Biochemist: The target is the ribonuclease VapC from a Candidatus Saccharibacteria bacterium.

Target sequence: MMLLDTNAYTAIMLNKPQVVELIKSAHEIMLPIPVIAELKQGFILGSQLQRNEQYFADFLSQQHVIIANPVLETARISADISSYCRKRGRVLSHNDLWIAALAIEHDTRLVTYDRDFMALSDRLGDKLVLLDD

Starting minibinder: SEEEEVAELMRRLPERERRIFRNFAGSPALRDAFSSYADAVERLEAGADPDDPALRAEIRDLYAGPGLLTLIFAMQLAMAIDQHRDARAAARQ

Predicted starting complex, target first:
């Protein structure tokens, strides 16, 4: 299982080698609702709204692509990791807290380019997969 | 043989597509999907109509393929169709 942030989804579209290699060993892809919201906003702000919406709708049609919805347990986990990070002198954005909380809730690898998630490196261990291509 | 057919397709393809194929060469099901993708791109480069319903049917078949890896081929084909559509529109202007 691999859970994607916004830039990891874009990396799939751009055929970036690191995320493609991860897909070889994955059975399912998980997309958090906060990530979908960021993608949708980016599509509206860009010049290719209709095409990007179609690409994304087709991607979501794949049977092994799963949407991760926040629930009350997600909120509890988000608050817990926010406190954990602040005790270590670190702050994550609200979106990053929700993304990380969903990754922890579903016990999935978090696949991201965002090094801000290093604030959770001890908590996530080898489940934090940082891309750099 | 399948290996000879794949080697021939690799020689015809741009470097980006060759890199995609190298990532998937060890799976027979993905080899068939890649061949379908490569053939569709070749038809587009040879002047096929980007709006040909057969191209959209190919995208659907790739997304219905056996697992996550064929989604990459489907996404790349959809983008290639749009790029060729744009090139044709620009040439008419």

Structural biologist: Every structure here, and every gain, loss or lack of change, is a computational estimate rather than a measurement.

Biochemist: What does M79Y do to the starting design?

Structural biologist: The mutant is expected to be a weaker binder. M79, in the binder's fifth helix, packs against the target's Y55. With tyrosine there is no reliable binding pose, so I can only infer that a rigid ring fits less well than flexible methionine.

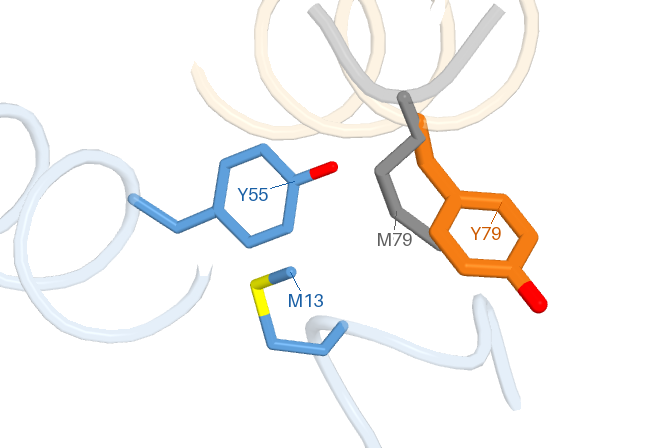
M79Y near the target's M13 and Y55, with the old side chain gray, the new one orange and target residues blue. In every panel, a dashed line is a polar contact in that particular model; the text goes by what most predictions agree on, which may be fewer bonds.

Biochemist: What about F24L, I72V and Q76L together?

Structural biologist: That is expected to be a much weaker binder. The binder's F24, in helix 2, and I72, in helix 5, both rest on the target's V20, while its Q76 hydrogen-bonds to the backbone of target M13. The mutations shrink both hydrophobic side chains and remove the hydrogen-bonding amide. The mutant cannot be placed with confidence, and no single mutation can be blamed.

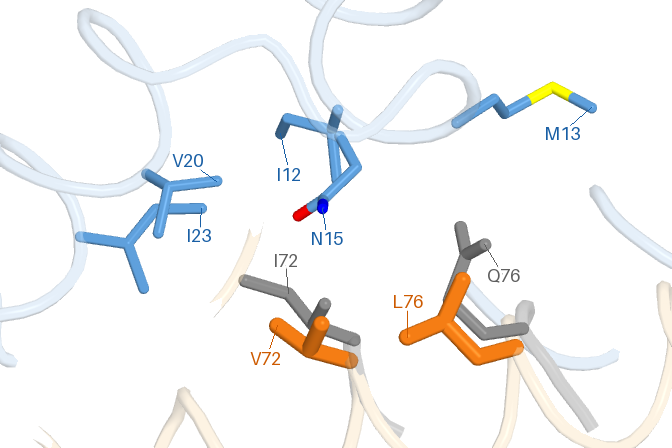
I72V and Q76L laid onto the earlier pose, with the target's I12, M13, N15, V20 and I23.

Biochemist: And Y63K?

Structural biologist: A weaker binder is expected. Y63, in binder helix 4, lies against the target's D58, F59 and Q62. Lysine could in principle pair with D58, but no dependable pose emerges. Perhaps a charged tip is a poor substitute for nonpolar packing here.

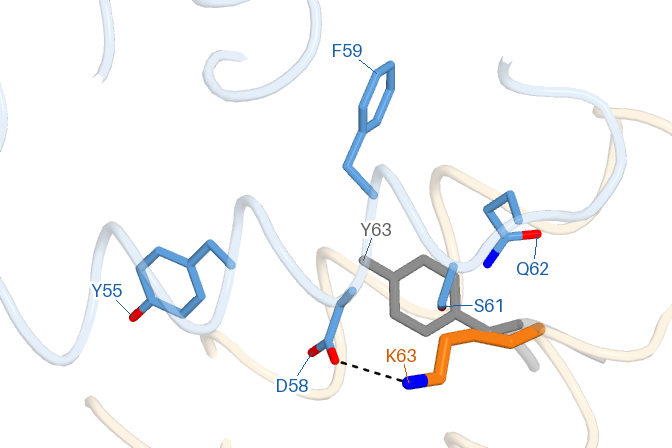
Y63K with the target's Y55, D58, F59, S61 and Q62.

Biochemist: How does L68F fare?

Structural biologist: It is expected to be a far weaker binder. L68, early in binder helix 5, nestles among the target's A26, H27, E28, I29 and H64. Phenylalanine is also hydrophobic, yet leaves the pose uncertain, which suggests the site is selective about size and shape.

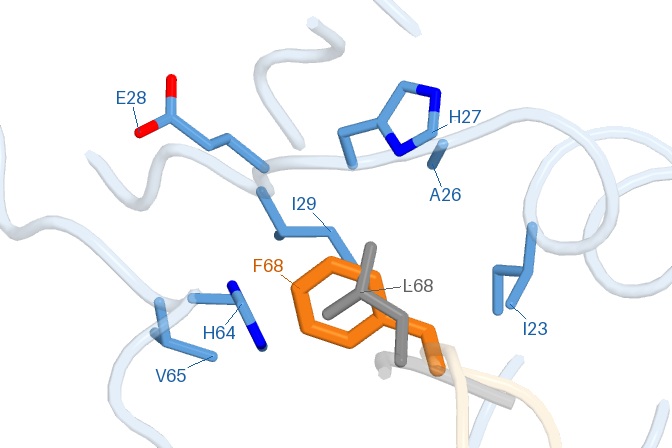
L68F among the target's I23, A26, H27, E28, I29, H64 and V65.

Biochemist: And L68K, at the same position?

Structural biologist: This too is expected to be a much weaker binder, with no trustworthy pose. Although the target's E28 is nearby, lysine probably fills leucine's space poorly and would have to shed water from its charge. The starting design remains the running best.

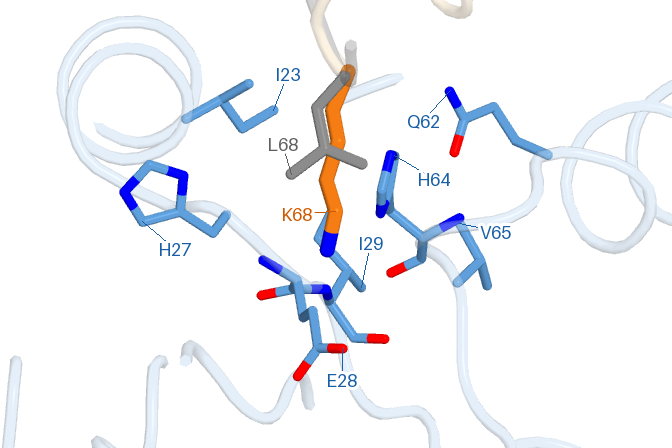
L68K laid onto the earlier pose, with the target's I23, H27, E28, I29, Q62, H64 and V65.

Biochemist: What happens with L71I?

Structural biologist: We get what is expected to be a stronger binder, and it becomes the running best. At this helix 5 position, leucine and isoleucine both pack against the target's F59 and Q62. Branching closer to the backbone may give a snugger fit, but the unchanged contacts do not explain the gain.

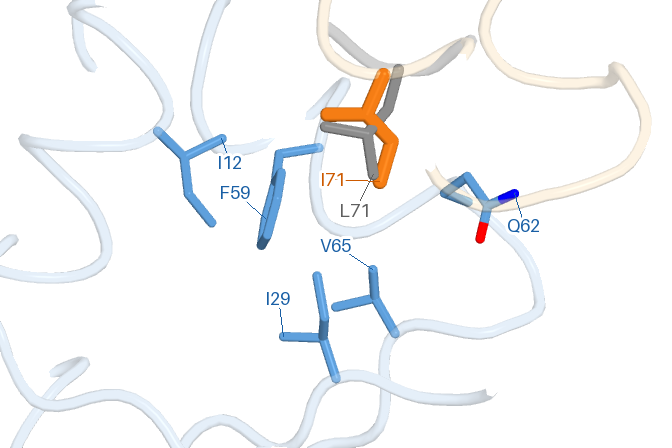
L71I with the target's I12, I29, F59, Q62 and V65.

Biochemist: Suppose Y63L, A64Q and A89E are added to that.

Structural biologist: The combination is expected to be a stronger binder, so all three carry forward in the running best. Binder L63 still touches the target's D58 but gives up tyrosine's contacts with F59 and Q62. Meanwhile the binder's M75 gains target D58 and loses target Y9. Binder positions 64, in helix 4, and 89, in helix 5, make no lasting target contact before or after. Tyrosine is evidently dispensable in this combination, but I cannot credit any one mutation.

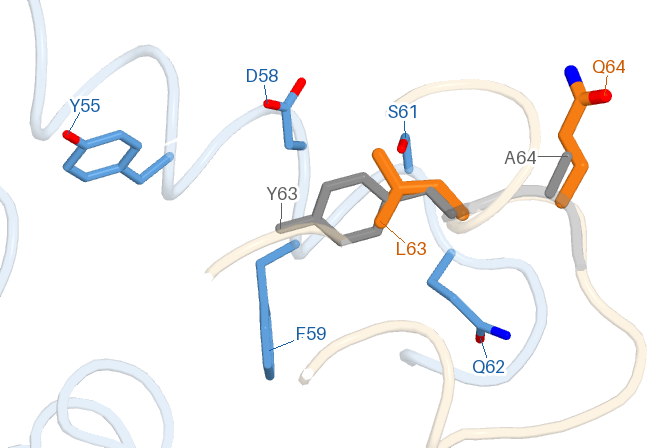
Y63L and A64Q with the target's Y55, D58, F59, S61 and Q62.

Biochemist: What does M79V do?

Structural biologist: It is expected to be a far weaker binder. In the running best, M79 reaches both M13 and Y55 of the target, whereas the valine mutant has no convincing pose. Valine is short and less suited to a helix. Taken with the tyrosine result, this suggests the position needs both length and flexibility.

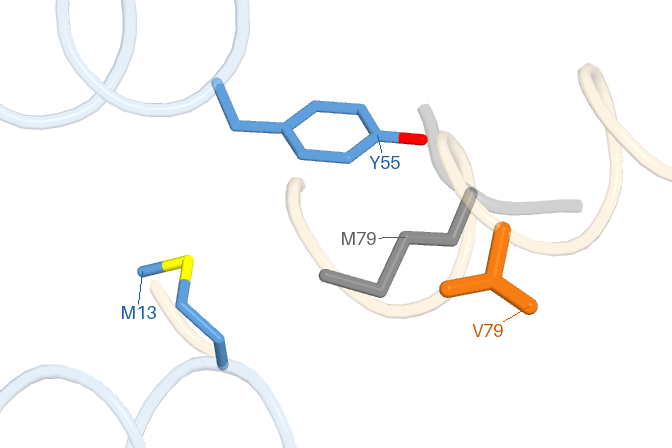
M79V laid onto the earlier pose, with the target's M13 and Y55.

Biochemist: How about G65L, L68R and M75L in one mutant?

Structural biologist: A much weaker binder is expected. The binder's loop residue G65 grazes the target's Q62 and Q63, and leucine there keeps no regular contact. Binder R68 hydrogen-bonds to the target's H27 and the backbone of A26, and packs against H27 and H64, but loses E28 and I29. In helix 5, L75 keeps the target's M13 and Y55 but not D58. The salt bridge from binder R56 to that aspartate also disappears. The new hydrogen bonds apparently cannot offset the combined losses.

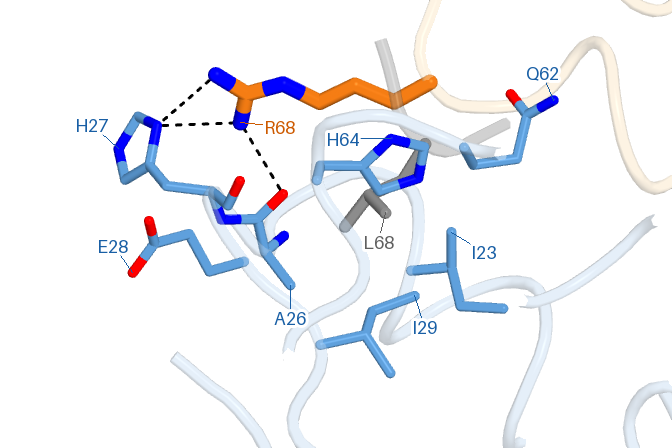
L68R with the target's I23, A26, H27, E28, I29, Q62 and H64.

Biochemist: What is the prediction for R56Y?

Structural biologist: The mutant is expected to be a far weaker binder. R56, in binder helix 4, forms the salt bridge with the target's D58, while tyrosine finds no consistent partner. Losing that charge pair is the likeliest cause.

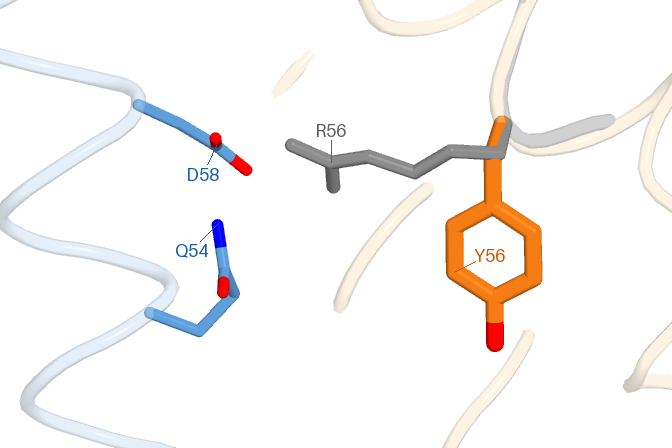
R56Y with the target's Q54 and D58.

Biochemist: And T70F?

Structural biologist: Again, it is expected to be a much weaker binder. T70, in binder helix 5, has no persistent target contact, and the mutant cannot be reliably positioned, so contacts offer no explanation. A large ring might crowd its neighbours in the binder.

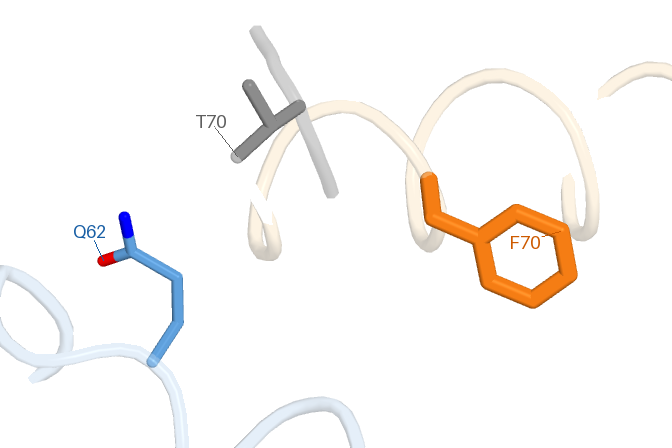
T70F laid onto the earlier pose, with the target's Q62.

Biochemist: Where does L69K leave things?

Structural biologist: With what is expected to be a far weaker binder. L69, in binder helix 5, packs against the target's I23 and K24, and the mutant's pose is unresolved. Lysine would put a charge against hydrophobic I23 and beside positive K24, and either could be costly.

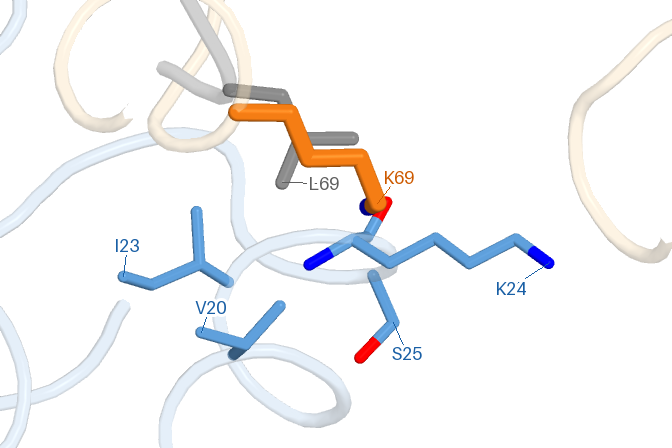
L69K laid onto the earlier pose, with the target's V20, I23, K24 and S25.

Biochemist: What about M75L alone?

Structural biologist: It is expected to be about as strong a binder as the running best, which keeps its methionine. Leucine preserves the packing on the target's M13 and Y55, and losing the D58 contact seems to matter little. That points to G65L, L68R or both as the main trouble in the earlier combination.

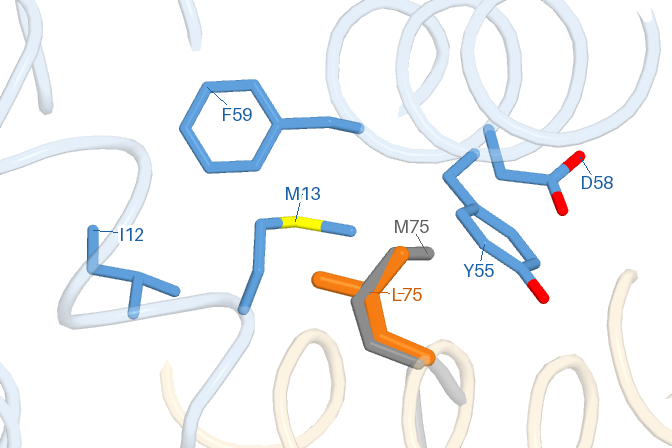
M75L with the target's I12, M13, Y55, D58 and F59.

Biochemist: What does F73L do?

Structural biologist: This mutant is expected to be a stronger binder and takes over as the running best. Neither side chain at this helix 5 position holds a contact with the target. Any benefit is presumably indirect, perhaps through how the binder's own helices pack.

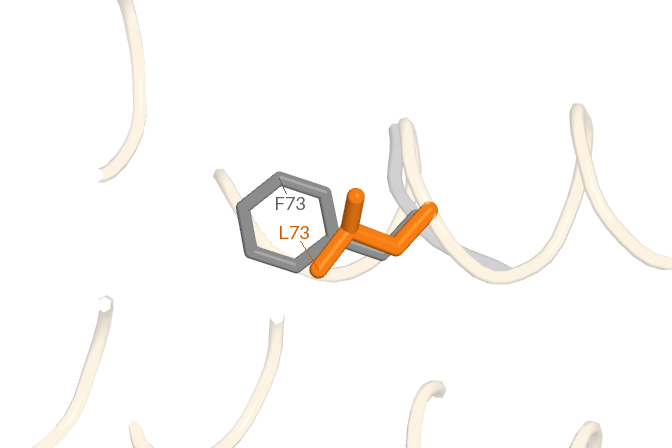
F73L, with no target residue close enough to be drawn.

Biochemist: And Q76K on top of that?

Structural biologist: A much weaker binder is expected. The binder's Q76 hydrogen-bonds to the backbone of target M13, whereas lysine only brushes target N15, and the pose moves. Glutamine's neutral amide and shorter reach seem to suit that backbone. Losing the bond may also have hurt the earlier mutant containing Q76L.

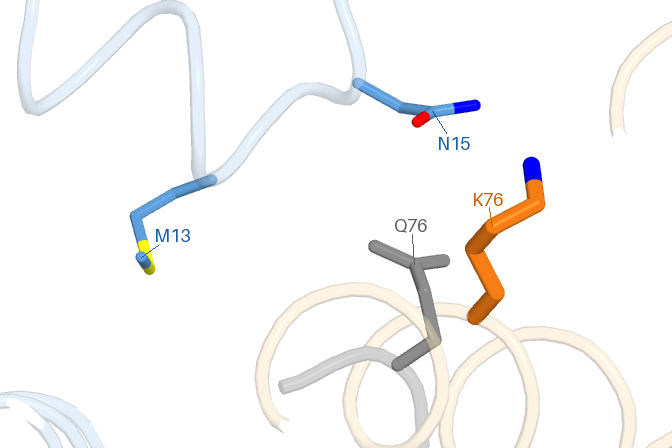
Q76K with the target's M13 and N15.

Biochemist: How does V41L come out?

Structural biologist: It is expected to be a far weaker binder. Position 41, in binder helix 3, has no stable target contact with either side chain. Yet the pose shifts, and the binder's L69 loses the target's I23 and K24. The extra bulk may disturb the helical bundle and thereby the binding face.

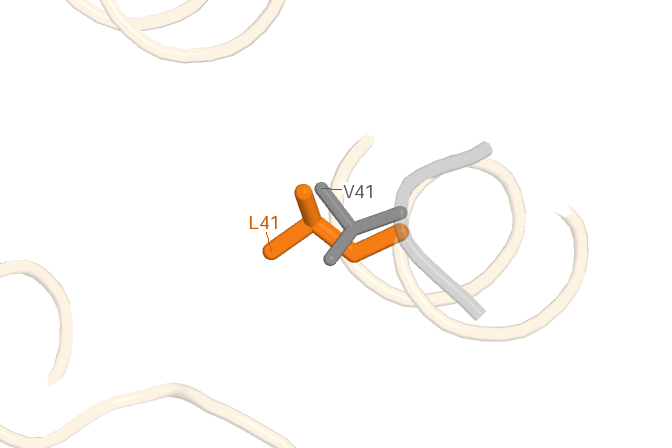
V41L, with the old binder laid onto the new pose and no target residue close enough to be drawn.

Biochemist: Which design is best overall?

Structural biologist: The one carrying Y63L, A64Q, L71I, F73L and A89E. It is expected to be a much stronger binder than the starting design, and its interface is predicted with confidence.

Final sequence: SEEEEVAELMRRLPERERRIFRNFAGSPALRDAFSSYADAVERLEAGADPDDPALRAEIRDLLQGPGLLTIILAMQLAMAIDQHRDAREAARQ

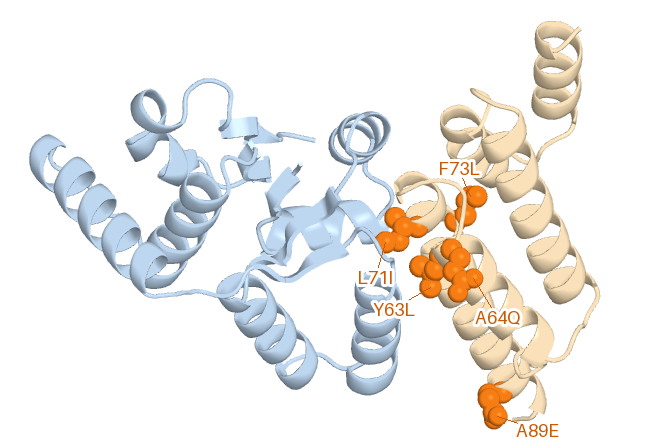
The whole final complex, with the target pale blue, the binder pale orange and side chains that differ from the start as orange spheres.

Biochemist: So what does this target want from a binder?

Structural biologist: The predictions favor a largely hydrophobic face on helix 5, with closely fitted side chains. They favor leucine at binder position 68, against the target's A26 to I29 and H64, leucine at 69 against I23 and K24, and isoleucine at 71 against F59 and Q62. Position 75 accepts methionine or leucine near the target's M13, while 79 prefers methionine against M13 and Y55.

The favored polar anchors are the binder's R56, paired with target D58, and Q76, bonded to the backbone of target M13. The modelled interface also has binder D82 and D86 pairing with target R51, and binder N23 and I72 packing on target V20, though none of these is mutated alone. Leucine is favored at binder position 73 and works at 63 alongside Q64 and E89.

The predictions argue against lysine at binder positions 63, 68, 69 and 76, aromatic rings at 56, 68, 70 and 79, and valine at 79. They also discourage extra bulk at 41, where even a small change away from the target can shift the modelled pose.